The target is an NlpC/P60 domain-containing protein from Alphaproteobacteria.

Target sequence: MTGRCCLSEEDCMSSINTHVLTLAEGWIGTPYRHQASTKGVGCDCLGLVRGIWRELYGQEPEVTPAYAPDWAERSGEDRLIEAAGRHFTLIDSLGEALPGDLLVFRFRAHYAAKHLGLLAADQHFIHAYEQAAVVRSALVPAWQRRVAGVYRFPEK

Starting binder, a helical miniprotein of 67 residues: REEALERVAIAAFPRLAEREERDDPSGAEVRRYVDALLERNGISREEFYRYFARMLGEDELRLLEYN

In silico complex, binder last:
């Protein structure tokens, strides 16, 4: 029951996700470059998320140790899931996801998550992938089956 | 070597997964993309196919001409 403050609450509660999507759309067309995070110049999937984070908050997450700057660089440990849990709010499932939420993908159940994207409208998502750029792709069943986590950017 | 195979398989997966949504009934565009990716990384088609089937499953591979 939010009739009196509905517009105000919707503006407050939806602003971070709307802001994330606007930023991610601005990255569309950025060429893929392994380990890069420079809008319009180059990024990989993690670099896209790092870039959006910098634009939202002014700097990359400081709780990440200086000697572990890359979320997906290492071995079979689930580093992407662990880092997401430290910096983002966990969302229960893809069914509860809203546009602007972070999607973390694992390609096989016994392996570490290796890919990231941002949920967009119309069952699409925005991500960077090899030999392409930051693009909007359909969240087809093959991608849906590989969602390992859904996360929301924290409020400012 | 395994890291390179994994990176290539992950890079190829989007095009393979999206084939049904794209207007590419022959699979020629996806095949050209994958072949270029393999060549750039010095990986044979046989290596790629075995690794992809083992790590990501065969369902997406059925979308290629080889299905």
């Amino acid at each position: 029951m939010t009739g009196r403050c509905c517009l105000s609450e919707e503006d407050c509660m939806s602003s971070i996700n709307t802001h994330v999507l606007t930023l991610a759309e601005g990255w569309i067309g950025t060429p893929y470059r392994h380990q890069a995070s420079t809008k319009g110049v180059g990024c990989d999937c993690l670099g896209l998320v790092r870039g959006i984070w910098r634009e939202l908050y002014g700097q990359e997450p400081e709780v990440t140790p200086a000697y572990a700057p890359d979320w997906a660089e290492r071995s079979g440990e689930d580093r992407l899931i662990e880092a997401a849990g430290r910096h983002f709010t966990l969302i229960d499932s893809l069914g509860e996801a809203l546009p602007g939420d972070l999607l973390v993908f694992r390609f096989r159940a016994h392996y570490a998550a290796k890919h990231l994207g941002l949920l967009a409208a119309d069952q699409h998502f925005i991500h960077a992938y090899e030999q392409a750029a930051v693009v909007r792709s359909a969240l087809v069943p093959a991608w849906q089956r590989r969602v390992a986590g859904v996360y929301r950017f924290p409020e400012k | 070597r395994e890291e390179a195979l994994e990176r290539v398989a992950i890079a190829a997966f989007p095009r393979l997964a999206e084939r049904e949504e794209r207007d590419d009934p022959s699979g020629a565009e996806v095949r050209r993309y994958v072949d270029a990716l393999l060549e750039r990384n010095g990986i044979s088609r046989e290596e790629f196919y075995r690794y992809f089937a083992r790590m990501l499953g065969e369902d997406e591979l059925r979308l290629l001409e080889y299905n």

The target's site combines aromatic residues (F107, Y111, W143), basic ones (K114, R145, R146) and a stretch of strand and loop from H127 to Q131. Edits always refer to the binder, and residues numbered above 100 always belong to the target. Each variant is compared with the template, the best design so far. All structures and outcomes come from computational prediction, not measurement.

In the binder, R7 has no steady contact, R40 grazes Q131, and E60 forms salt bridges with R145 and R146. Does R7N+R40Y+E60W bind more tightly than the template?

Prediction: No, binding is weaker, and no reliable pose emerges. Losing the salt bridges may contribute, but all three edits remove a charge.

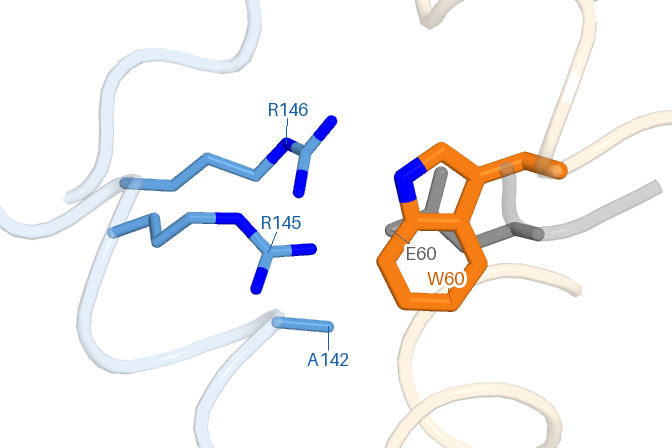
E60W, overlaid on the template's pose, near A142, R145 and R146, with the old side chain gray, the new one orange and target residues blue. Here and below, any dashes link polar atoms that lie close in one sampled model; the text counts only contacts that most of the models share.

Binder F13, on helix 1, nestles against F107, A142, W143 and R146. On helix 2, Y33 hydrogen-bonds to the E130 backbone and touches Q131, which A36 only brushes. Does F13I+Y33F+A36P gain or lose affinity?

Prediction: It loses affinity. The binder cannot be placed with confidence; the missing ring at 13 and a helix-breaking proline are both plausible causes.

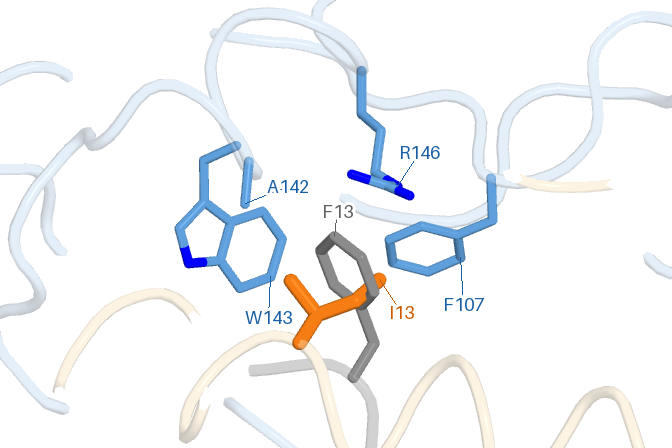
F13I beside target F107, A142, W143 and R146.

F13Q+E18W+Y33S replaces the same two aromatics and E18, which hydrogen-bonds to S137. Does it affect binding?

Prediction: It doesn't appear to, although the pose changes. Q13 touches S137 and hydrogen-bonds to W143 and the A138 backbone, W18 lies against target G29, A132, A133 and V135, and S33 bonds to Q131. These contacts may offset those lost. The template stays.

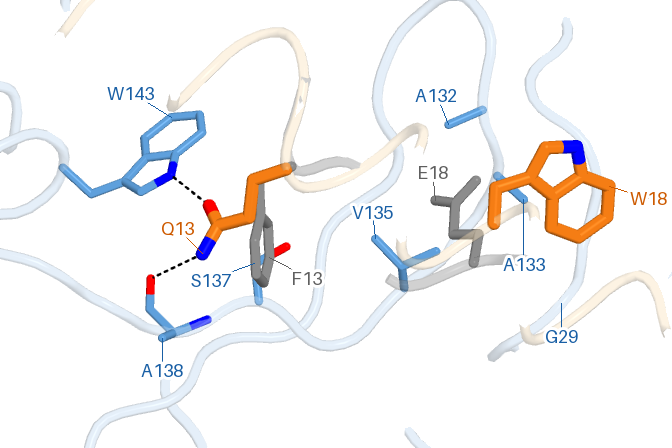
F13Q+E18W near target G29, A132, V135, S137 and W143, with the old binder overlaid on the variant's pose.

E60Q neutralizes the helix 4 partner of R145 and R146. Is it positive, negative or null for affinity?

Prediction: Negative, most likely, with no dependable pose. Glutamine is about the size of glutamate, which suggests that the charge is what suits these arginines.

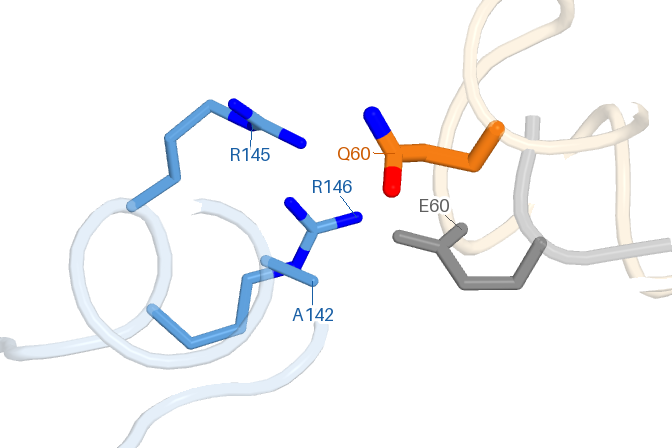
E60Q beside target A142, R145 and R146.

Binder P14 rests on Y129 and W143, E29 has no stable contact, and L56 touches F107 while its backbone bonds to R146. Verdict on P14Q+E29P+L56M?

Prediction: Strongly beneficial, and this becomes the template. Q14 keeps both aromatic contacts, touches E130, and adds hydrogen bonds to the E130 backbone and, through its own backbone, to Y129. M56 behaves like the leucine, P29 stays unengaged, and binder E3 and R7 now reach target H34. Replacing a mid-helix proline with a hydrogen-bonding residue is a plausible explanation, though no edit is isolated.

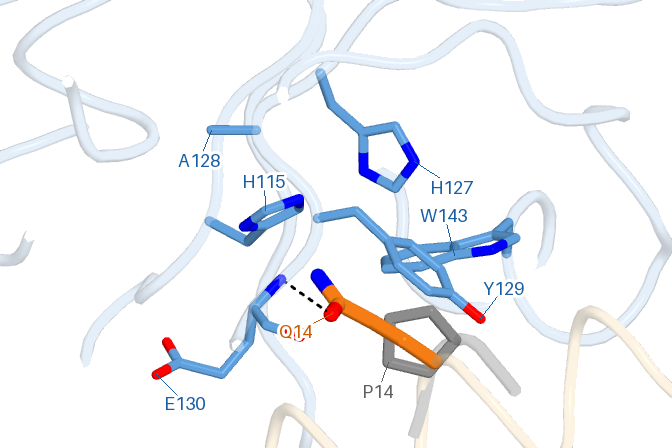
P14Q among target H115, H127, A128, Y129, E130 and W143.

Binder I10 and M56 both lean on F107, and E18 now hydrogen-bonds to Y129. Does I10V+E18L+M56A bind more tightly?

Prediction: No, binding is far weaker, and the pose is uncertain. Smaller side chains may leave F107 poorly covered, and leucine cannot supply the side-chain bond to Y129.

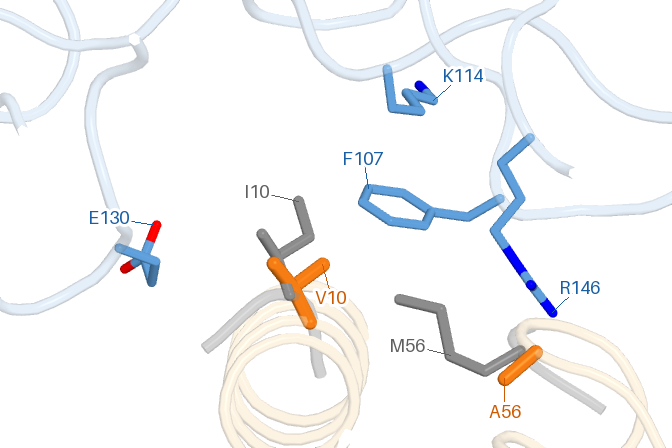
I10V+M56A near target F107, K114, E130 and R146.

Along helix 1, I10 touches F107, A17 touches W143 and E20 touches V140. Does I10F+A17M+E20L gain or lose affinity?

Prediction: It loses a great deal. F10 still meets F107 and M17 spreads over V140, A142 and W143, but L20 disengages. Q14 trades its bonds to Y129 and E130 for others to S137 and W143, so the added bulk may be shifting the helix.

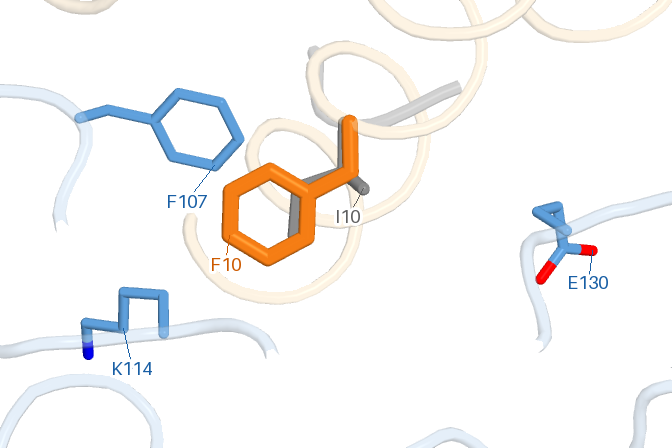
I10F near target F107, K114 and E130.

E18D shortens the acid that bonds to Y129. Does it affect binding?

Prediction: Apparently not, and the template is unchanged. D18 keeps the bond and also presses against Y129, while binder E21 loses a bond to the A138 backbone, perhaps an even exchange.

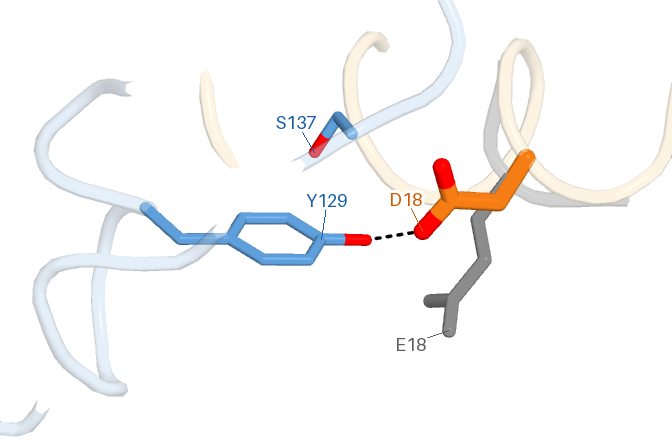
E18D beside target Y129 and S137.

Binder Y33 now only skims E130 and Q131. How does Y33F rate for affinity?

Prediction: Positive, most likely, and it is carried forward. F33 settles against Q131, Q14 gains a bond to the A128 backbone while losing its packing against E130, and binder R54 reaches Y111. Without the hydroxyl, the ring probably seats more easily.

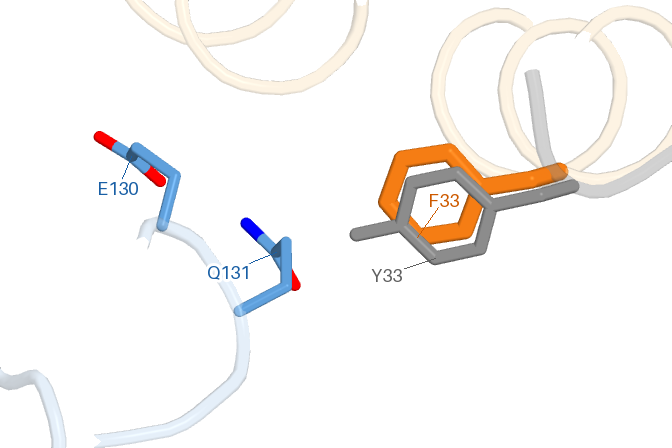
Y33F beside target E130 and Q131.

Binder E18 bonds to Y129, E21 lies against A138, and Y51 has no lasting contact. Verdict on E18D+E21A+Y51F?

Prediction: Beneficial, and all three are kept. D18 again bonds to and touches Y129, A21 just brushes A138 and V140, and F51 remains off the interface. E18D alone was neutral earlier, so the other edits or the combination may matter; the contacts do not settle it.

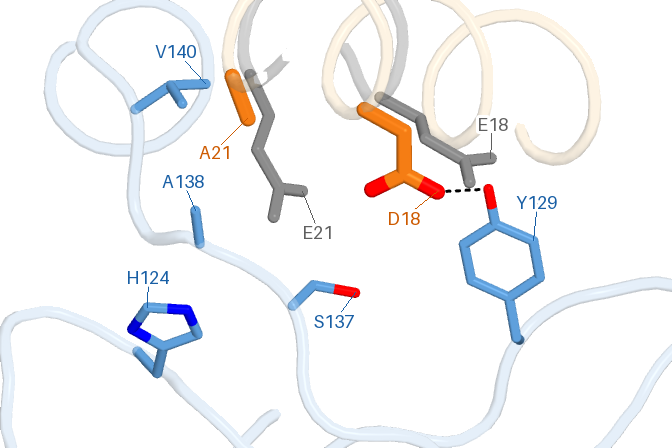
E18D+E21A near target H124, Y129, S137, A138 and V140.

Binder F33 and L37 both rest on Q131, and the R54 backbone bonds to R108. Does F33Y+L37K+R54Q bind more tightly?

Prediction: No, binding is weaker. Y33 and K37 each hydrogen-bond to Q131 and Q54 keeps the backbone bond, but helix 1 loses contacts with target H34 and H127. Nonpolar packing may suit Q131 better than hydrogen bonds that compete with water.

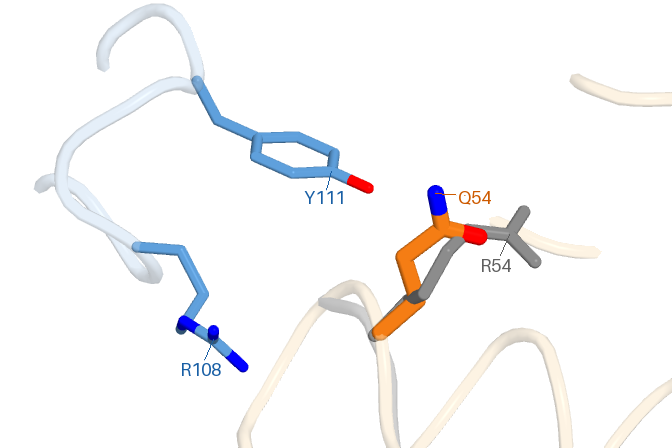
R54Q beside target R108 and Y111.

Binder Q14 bonds to A128, Y129 and E130, F33 touches Q131, and M56 covers F107. Does Q14I+F33N+M56Q gain or lose affinity?

Prediction: It loses heavily. I14 touches Y129 and W143 but makes no hydrogen bonds, N33 lets go of Q131, and Q56, though bonded to R146, sets a polar group by F107. Any of these could contribute.

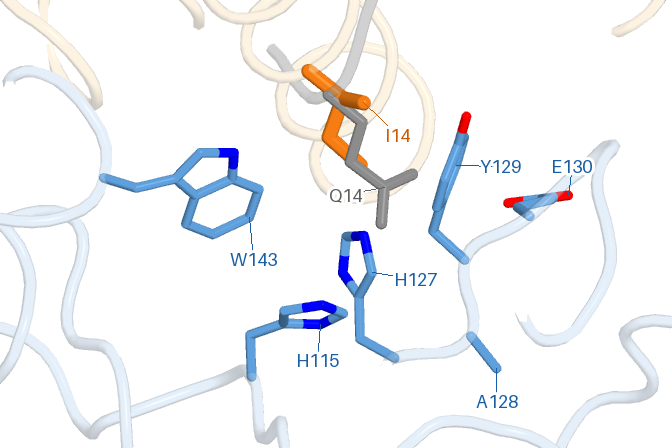
Q14I among target H115, H127, A128, Y129, E130 and W143.

Binder F13 sits among F107, A142, W143 and R146, F33 meets Q131, and the R54 backbone holds R108. Does F13Y+F33Y+R54K affect binding?

Prediction: It seems to: binding weakens sharply. Y13 keeps its neighbors and adds bonds to R146 and the A142 backbone, Y33 retains only glancing contact, and K54 preserves the backbone bond. Stripping water from the new hydroxyls may cost more than they return.

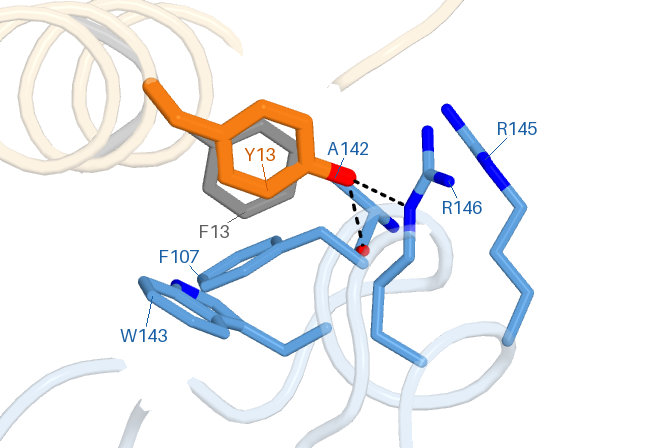
F13Y beside target F107, A142, W143, R145 and R146.

E20Q neutralizes a helix 1 residue lying against V140. Is it positive, negative or null?

Prediction: Negative, most likely. Q20 scarcely reaches V140 and A142. Looser packing may be responsible, or weaker long-range attraction to the target's arginines.

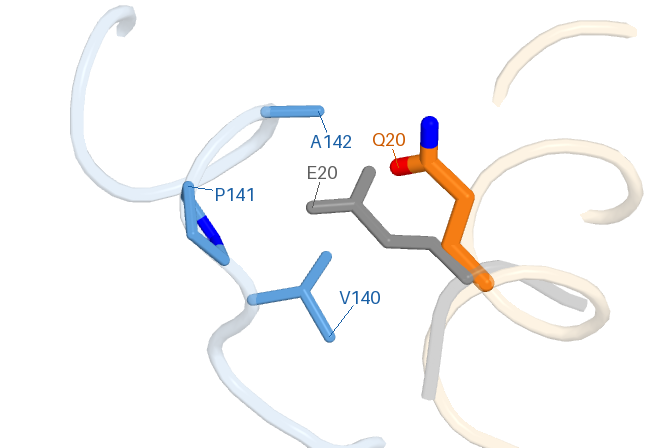
E20Q beside target V140, P141 and A142.

Binder Q14 bonds to the A128 and E130 backbones. On helix 3, M55 touches F107, Y111 and K114, and M56 touches F107. Verdict on Q14Y+M55V+M56F?

Prediction: Strongly detrimental. Y14 bonds to H115 in place of those backbone groups, V55 reaches only Y111, and F56 keeps the methionine's contacts. Binder R7 and R15 lose bonds to E130 and F33 leaves Q131, suggesting a wider disturbance of the fit.

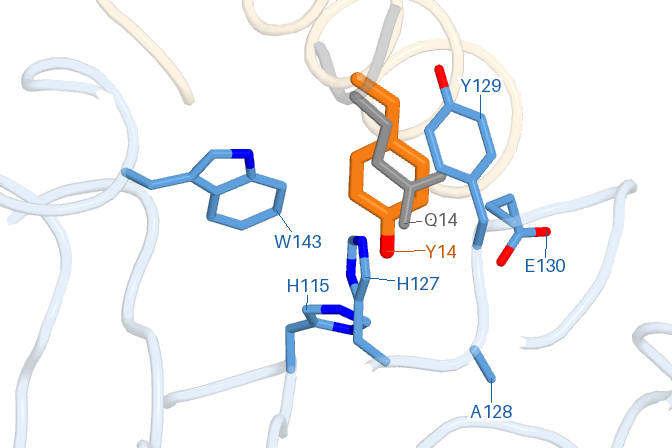
Q14Y among target H115, H127, A128, Y129, E130 and W143.

Binder A9 and R19 on helix 1, and L63 on helix 4, make no consistent target contact. Does A9S+R19L+L63A bind more tightly?

Prediction: Yes, and it becomes the template. The new residues do not engage the target either, so contacts leave the gain unexplained.

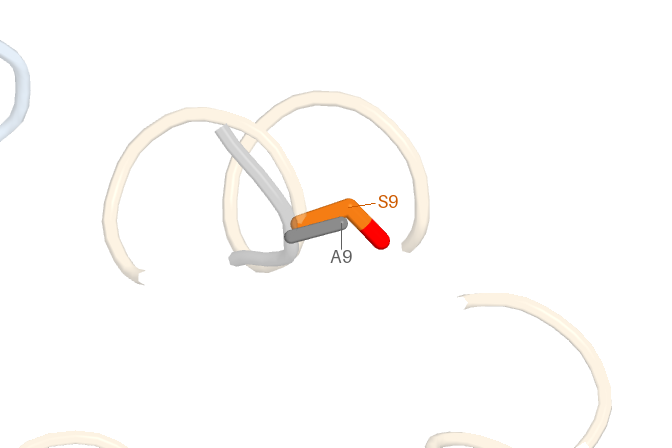
A9S, with no target residue near enough to draw.

F13L replaces the ring that touches F107, A142, W143 and R146. Does the variant gain or lose affinity?

Prediction: It loses affinity by a wide margin. L13 keeps three neighbors but misses A142. Hydrophobicity alone seems insufficient, and this pocket probably needs the reach and flat face of a phenyl ring.

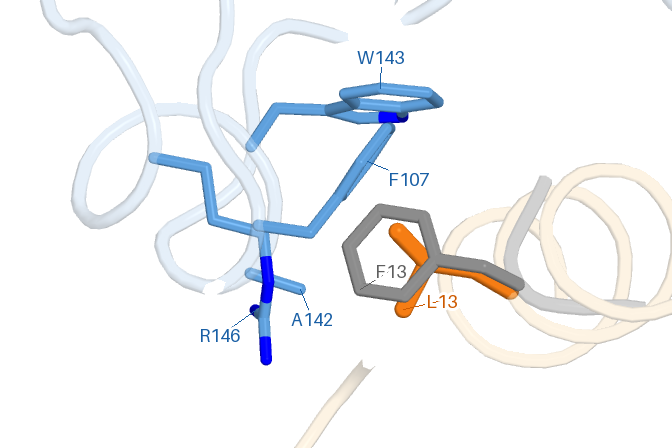
F13L beside target F107, A142, W143 and R146.

Binder E2 on helix 1, and D23 and S26 in the following loop, have no steady target partners. Does E2R+D23G+S26N affect binding?

Prediction: It seems to: binding weakens greatly, with no trustworthy pose. Contacts offer no explanation, though the binder's altered charge or a looser loop might.

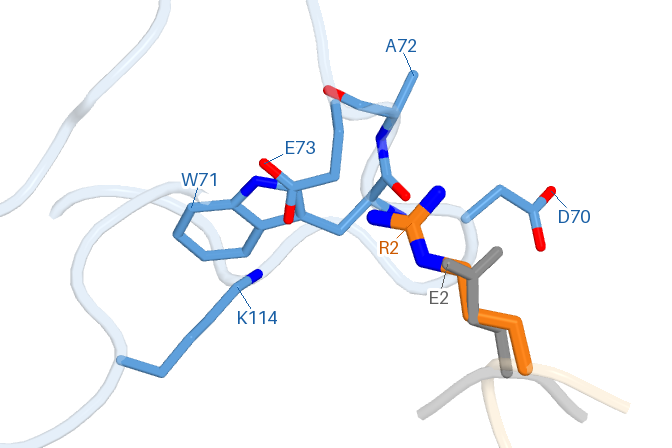
E2R, overlaid on the template's pose, near target D70, W71, A72, E73 and K114.

The best design carries A9S+P14Q+E18D+R19L+E21A+E29P+Y33F+Y51F+L56M+L63A. Its interface is modelled confidently, and it is predicted to bind far better than the start.

Final sequence: REEALERVSIAAFQRLADLEARDDPSGAPVRRFVDALLERNGISREEFYRFFARMMGEDELRALEYN

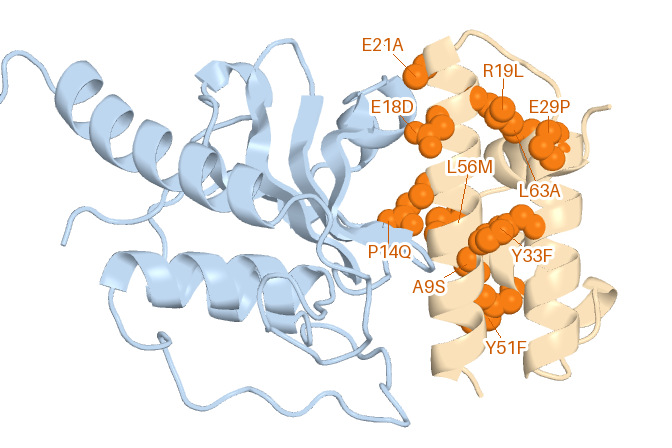
The final complex, with the target pale blue, the binder pale orange and side chains changed from the start as orange spheres.

The predictions favor a binder anchored by helix 1, with phenylalanine at 13 against F107 and W143 and glutamine at 14 bonding to the A128 and E130 backbones. Around these, they favor the modest bulk of I10 and A17, either acid at 18 for Y129, and glutamate at 20, while binder E6 and R7 pair with K114 and E130. Support comes from nonpolar F33 and L37 against Q131, methionines at 55 and 56 over F107, and a negative charge at 60 facing R145 and R146.

Single edits argue against leucine at 13, tyrosine at 33 and glutamine at 20 or 60. Combined edits caution, less firmly, against replacing Q14 or resizing the residues around F107. Extra hydrogen bonds do not guarantee better predicted affinity, and positions away from the interface can move it in either direction.